# Editing a minibinder against rRNA biogenesis protein rrp5

The target was rRNA biogenesis protein rrp5 from Acidaminococcus.

Target sequence: MNDVLLKDAIVEIRTCGEFLVKYAATLEEELKKANHPEPVAETVKVEEPALTLEMVRKVAADKSRSGFTKEVRSLIQKYGANKLSDVNAESYVPFMKELEEFGNGK

Starting binder: SSEEEETDKIVKKLAKKYDKAFEKLIEATEDEELKKELKKLKDAVADVFYEMALEYPDPEMFKPLQ

Modelled complex:
Amino acid sequence: MNDVLLKDAIVEIRTCGEFLVKYAATLEEELKKANHPEPVAETVKVEEPALTLEMVRKVAADKSRSGFTKEVRSLIQKYGANKLSDVNAESYVPFMKELEEFGNGK
Amino acid sequence: SSEEEETDKIVKKLAKKYDKAFEKLIEATEDEELKKELKKLKDAVADVFYEMALEYPDPEMFKPLQ
Repeated sequence: MNDVLLKDAIVEIRTCGEFLVKYAATLEEELKKANHPEPVAETVKVEEPALTLEMVRKVAADKSRSGFTKEVRSLIQKYGANKLSDVNAESYVPFMKELEEFGNGK
Repeated sequence: SSEEEETDKIVKKLAKKYDKAFEKLIEATEDEELKKELKKLKDAVADVFYEMALEYPDPEMFKPLQ
């Protein structure tokens, strides 16, 4: 019977849950900063759809999880950043295009 | 950097560790609807680890899970 292994898995999942709650609080703090202190170009925003950090983060993480971690890191550095949130929003469209090419054979 | 490389190694290891923990919970679950939700949660947790690595390339962020 796998009762001992199940008990260990339950403890591990609880530890992960506690950690994720703290991470979610950190993200909430970042969202507050992004929404309030940056009324940038709200008055002249063109009709072109803008990518959000959340959309880019999801694709970048999917690519990293799929085996392209080094490529994703290099791309972040190519755009002058050390972490994904430091990539300028003006660059999200070309950044996303390059992300999507990982794994497509081009 | 060496911190980015170490972070990536830690995250890959953590994602595998928790995938296995979730698989054992799923195996012990008889309710098919609950199994589906646990499989979704398993994948969501792994995705979050990879998102964190891209935002916090610092091994110390993951120390509580080590």

All structures and binding outcomes described here were computed, not measured.

## Trial 1: alanine 53 to glycine

Changing the binder's alanine 53 to glycine left the ranking about the same. Both residues made a backbone hydrogen bond to target Arg73, an interaction that needs no side chain. The starting design remained the incumbent, the best design so far.

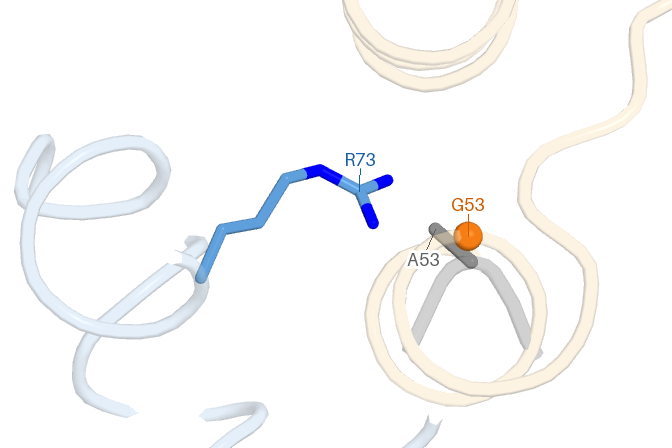
Alanine 53 to glycine beside target Arg73, with the old side chain in gray, the new in orange and target residues in blue. Here and below, any dashes link polar atoms that lie close in one sampled model; the text follows the consensus of the predictions, so the two can differ.

## Trial 2: tyrosine 56 to histidine

The edit of tyrosine 56 to histidine ranked better and was carried forward. From a binder loop, tyrosine had rested against target Tyr23 and hydrogen-bonded to target Glu30. The smaller ring stayed against Tyr23 and hydrogen-bonded to it instead. Binder Met61 also replaced Val48 as a neighbor of that tyrosine, suggesting a better local fit.

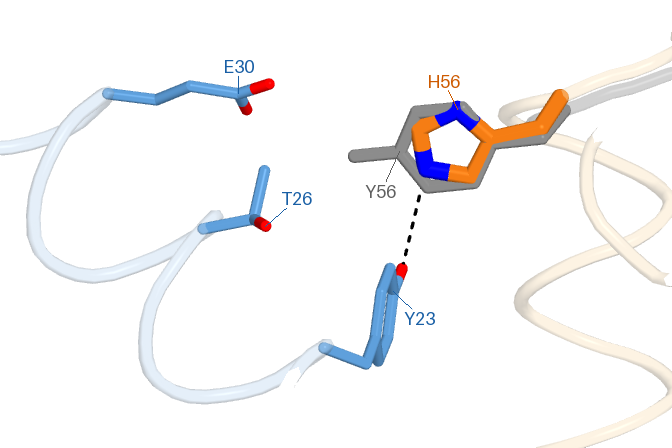
Tyrosine 56 to histidine, with target Tyr23, Thr26 and Glu30.

## Trial 3: aspartate 43 to isoleucine

With aspartate 43 changed to isoleucine, the design ranked worse than the incumbent. On the binder's second helix, Asp43 had formed a salt bridge and a backbone hydrogen bond with target Arg65. Uncharged isoleucine only grazed that arginine, and binder Glu4 lost its hydrogen bond to target Gln77.

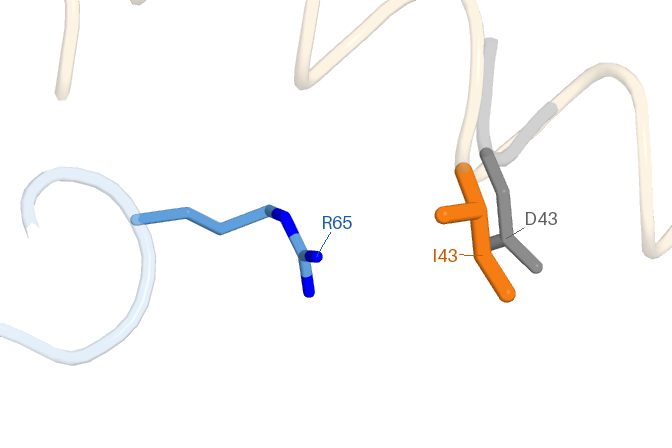
Aspartate 43 to isoleucine, with target Arg65.

## Trial 4: aspartate 43 to tyrosine

Changing aspartate 43 to tyrosine ranked worse. Tyrosine lay against target Arg65 and kept the backbone hydrogen bond, but could not form the salt bridge, which pointed to the value of the charge. Binder Glu55 also lost its salt bridge to target Arg57.

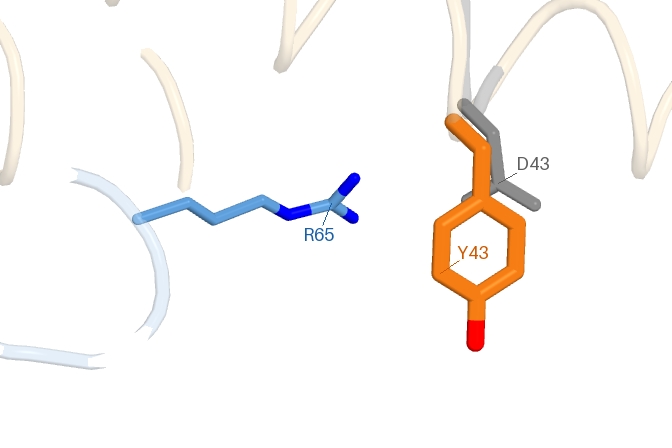
Aspartate 43 to tyrosine, with target Arg65.

## Trial 5: leucine 54 to proline and phenylalanine 62 to asparagine

Together, leucine 54 to proline and phenylalanine 62 to asparagine ranked far worse, and the binder could not be placed reliably. On the second helix, Leu54 had nestled among target Ala60, Ala61, Val72 and Leu84, with a backbone-to-backbone hydrogen bond to Leu84. Phe62, on the third helix, had only brushed target Phe19. Proline lacks an amide hydrogen and disrupts helices, making it the likelier cause, but the edits were not separated.

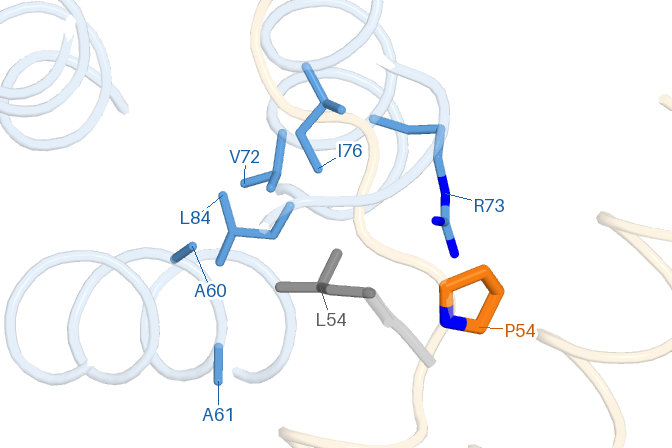
Leucine 54 to proline, laid onto the earlier design's pose, with target Ala60, Ala61, Val72 and Leu84.

## Trial 6: aspartate 43 to lysine

The edit of aspartate 43 to lysine ranked worse. Lysine brought a positive charge near target Arg65 and held no lasting contact with the target. Like isoleucine and tyrosine, it gave up the salt bridge, the simplest explanation for all three results.

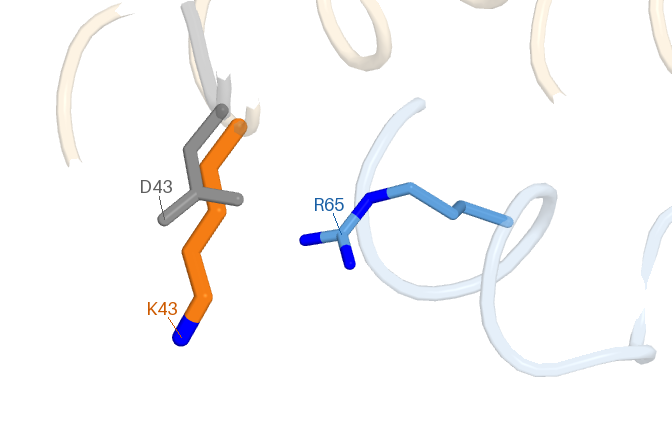
Aspartate 43 to lysine, with target Arg65.

## Trial 7: aspartate 8 to glutamine

When aspartate 8 was changed to glutamine, the design ranked far worse. On the binder's first helix, Asp8 had touched target Thr69 and formed a salt bridge with target Arg73. Losing that charge pair was a plausible cause, though the variant gave no dependable binding geometry to inspect.

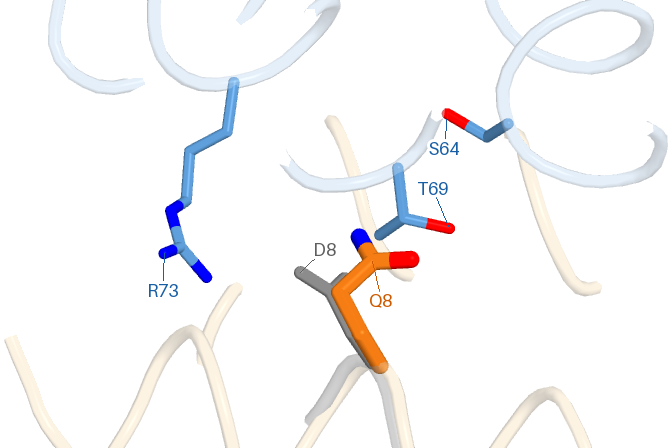
Aspartate 8 to glutamine, with target Ser64, Thr69 and Arg73.

## Trial 8: tyrosine 50 to asparagine

Changing tyrosine 50 to asparagine ranked far worse and left the binder's placement uncertain. The ring had reached from the second helix across target Ala61, Ser64 and Arg65. Short, polar asparagine probably could not cover the same surface.

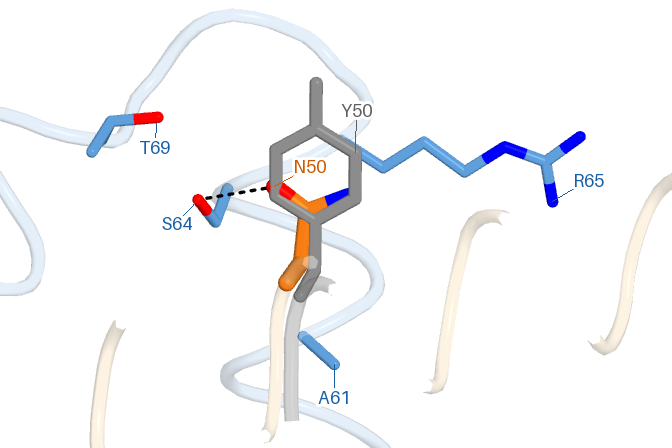
Tyrosine 50 to asparagine, with target Ala61, Ser64, Arg65 and Thr69.

## Trial 9: aspartate 47 to leucine

With aspartate 47 changed to leucine, the design ranked better and became the incumbent. Asp47, on the second helix, had formed a salt bridge with target Arg65 but sat close to the negative charge of target Asp62. Leucine instead packed against target Lys58, Ala61 and Asp62. Less repulsion and more packing apparently outweighed losing both that salt bridge and binder Asp43's backbone hydrogen bond to Arg65.

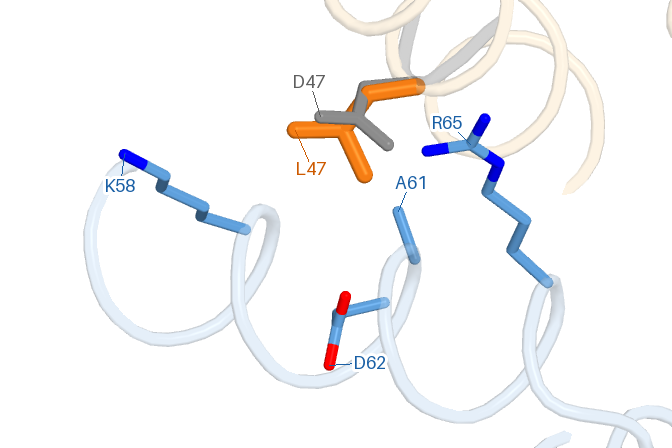
Aspartate 47 to leucine, with target Lys58, Ala61, Asp62 and Arg65.

## Trial 10: valine 48 to alanine

The edit of valine 48 to alanine ranked better and was kept. Valine had made only marginal contact with target Leu20, and alanine had no consistent target partner, so the contacts did not explain the gain. Alanine's greater helix preference may have helped the binder's second helix.

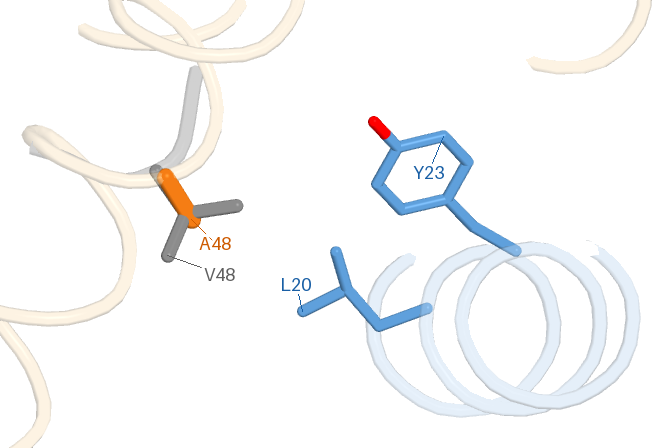
Valine 48 to alanine, with target Leu20 and Tyr23.

## Trial 11: lysine 24 to arginine

Changing lysine 24 to arginine ranked about level with the incumbent, which stayed. Both long, positive side chains lay against target Leu5 and Ala9 from the first helix. Elsewhere, binder Glu55 lost its salt bridge to target Arg57 without evident cost.

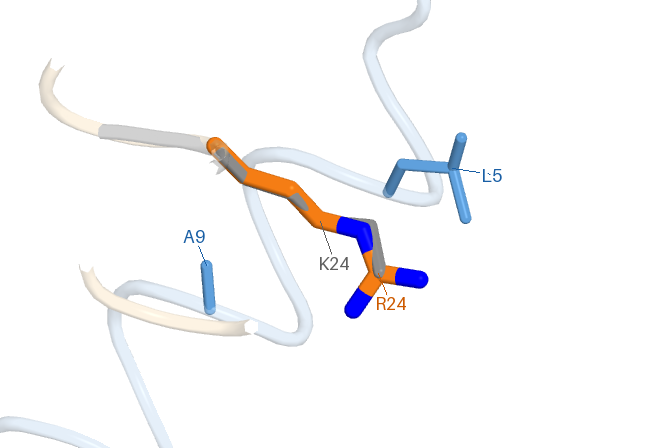
Lysine 24 to arginine, with target Leu5 and Ala9.

## Trial 12: lysine 24 to arginine and methionine 61 to phenylalanine

Together, lysine 24 to arginine and methionine 61 to phenylalanine ranked better, and both were carried forward. Arg24 kept the contacts with target Leu5 and Ala9. On the third helix, Met61 had touched target Tyr23, whereas Phe61 reached target Phe19 as well. Since the arginine edit alone had been neutral, the gain probably came from phenylalanine joining this aromatic patch.

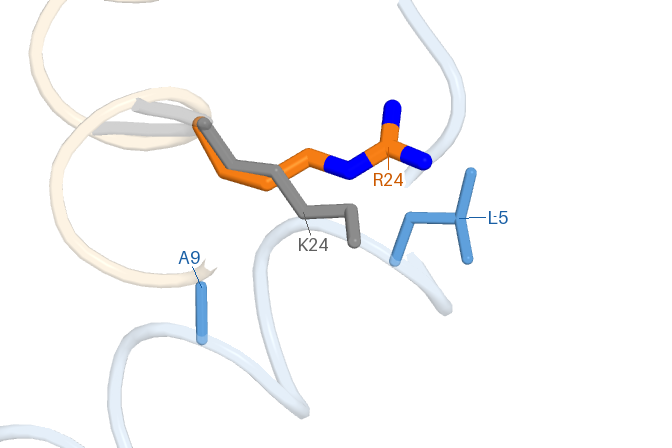
Lysine 24 to arginine in the paired variant, with target Leu5 and Ala9.

## Trial 13: phenylalanine 22 to tyrosine

With phenylalanine 22 changed to tyrosine, the ranking was essentially unchanged, and the incumbent stayed. Either ring leaned from the first helix onto target Ile13, and the added hydroxyl found no hydrogen-bond partner on the target.

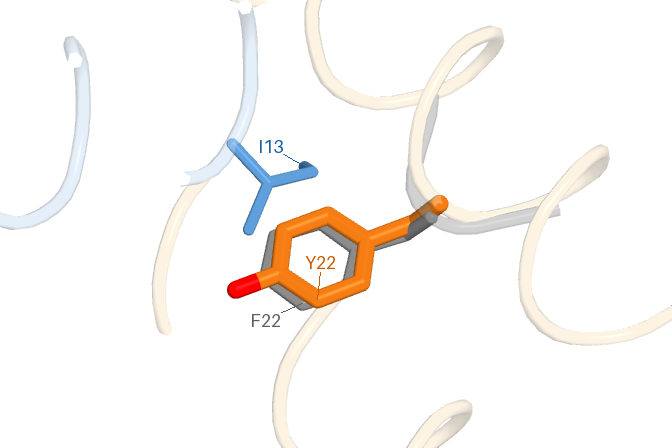
Phenylalanine 22 to tyrosine, with target Ile13.

## Trial 14: glutamate 4 to asparagine and leucine 25 to phenylalanine

The first-helix edits glutamate 4 to asparagine and leucine 25 to phenylalanine together ranked about the same and were not kept. Binder position 4 stayed against target Arg73 while its hydrogen bond moved from target Gln77 to Asn82. Phe25 retained leucine's contact with target Ile13 and added target Leu6, Ala9 and Ile10. The wider contact brought no net gain, although the edits could have offset each other.

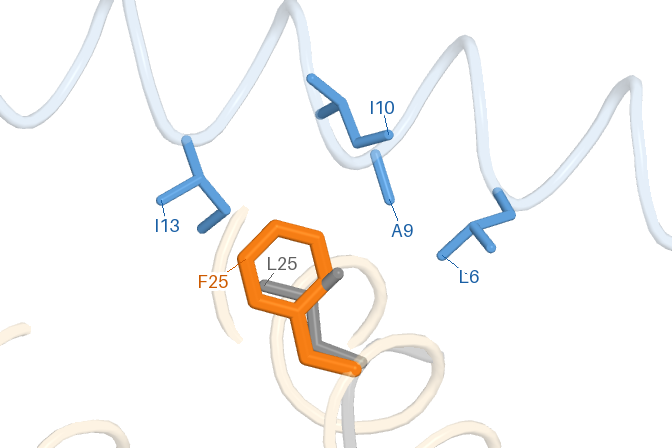
Leucine 25 to phenylalanine, with target Leu6, Ala9, Ile10 and Ile13.

## Trial 15: glutamate 55 to alanine

Changing glutamate 55 to alanine ranked far worse. At the end of the second helix, Glu55 had formed a salt bridge with target Arg57 and packed against target Ser85, hydrogen-bonding to its backbone and side chain. Alanine lost all of this and only skimmed target Tyr23 and Lys83. Because the salt bridge had disappeared harmlessly in trial 11, the Ser85 interactions may have mattered more.

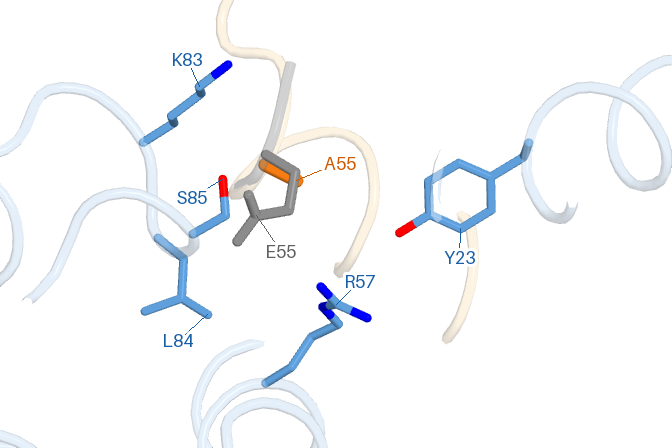
Glutamate 55 to alanine, with target Tyr23, Arg57, Lys83, Leu84 and Ser85.

## Trial 16: alanine 21 to proline

The edit of alanine 21 to proline ranked worse. Proline kept alanine's contacts with target Ala9 and Ile13 and added target Glu12, but binder Ala46 and Leu54 parted from target Arg65 and Val72, respectively. Proline may have distorted the first helix and shifted the second.

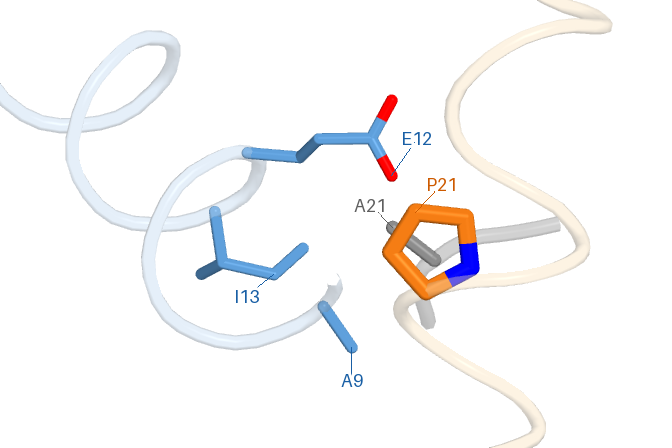
Alanine 21 to proline, with target Ala9, Glu12 and Ile13.

## Trial 17: phenylalanine 22 to methionine and glutamate 55 to aspartate

Together, phenylalanine 22 to methionine and glutamate 55 to aspartate ranked worse. Met22 still touched target Ile13. Asp55 kept the salt bridge to target Arg57 and the hydrogen bonds to target Ser85, but no longer packed against that serine. Binder Glu4, Asp8 and Ala46 also lost contacts. The shorter acid may have pulled the binder out of position, but neither edit was tested alone.

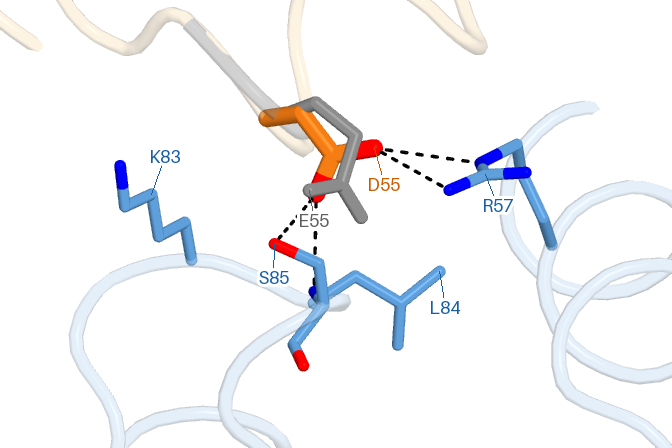
Glutamate 55 to aspartate, with target Arg57, Lys83, Leu84 and Ser85.

## The final design

The incumbent from trial 12 was the best overall. It ranked far better than the start and had a confidently predicted interface. It carried tyrosine 56 to histidine, aspartate 47 to leucine, valine 48 to alanine, lysine 24 to arginine and methionine 61 to phenylalanine.

Final binder: SSEEEETDKIVKKLAKKYDKAFERLIEATEDEELKKELKKLKDAVALAFYEMALEHPDPEFFKPLQ

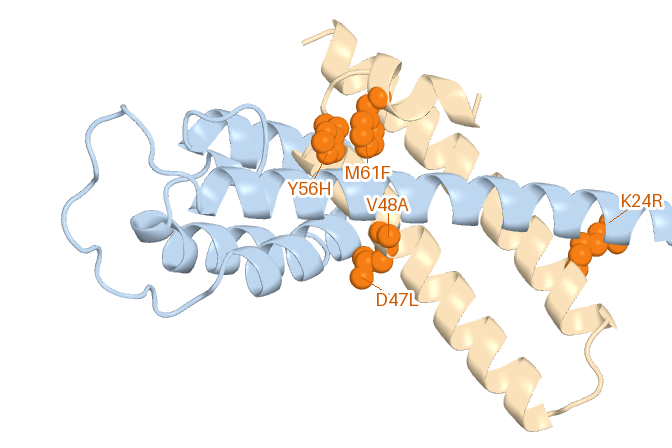
The final complex, with the target in pale blue, the binder in pale orange and side chains that differ from the start as orange spheres.

## What this target wants from a binder

The predictions favored binder acids at three sites: Asp8 facing target Arg73, Asp43 facing target Arg65, and Glu55 reaching target Arg57 and Ser85. At binder position 47, next to target Asp62, they preferred leucine to aspartate.

They also favored an aromatic Tyr50 and, less certainly, an aliphatic Leu54 on the surface around target Ala61. Around target Phe19 and Tyr23, the preferred binder residues were a hydrogen-bonding histidine at 56, a small alanine at 48 and, probably, an aromatic ring at 61. Conservative single edits at binder positions 22 and 24 made little difference.

For predicted binding, the changes to avoid were removing or reversing the charges of those three acids, replacing Tyr50 with a small polar residue, and placing proline within the interface helices.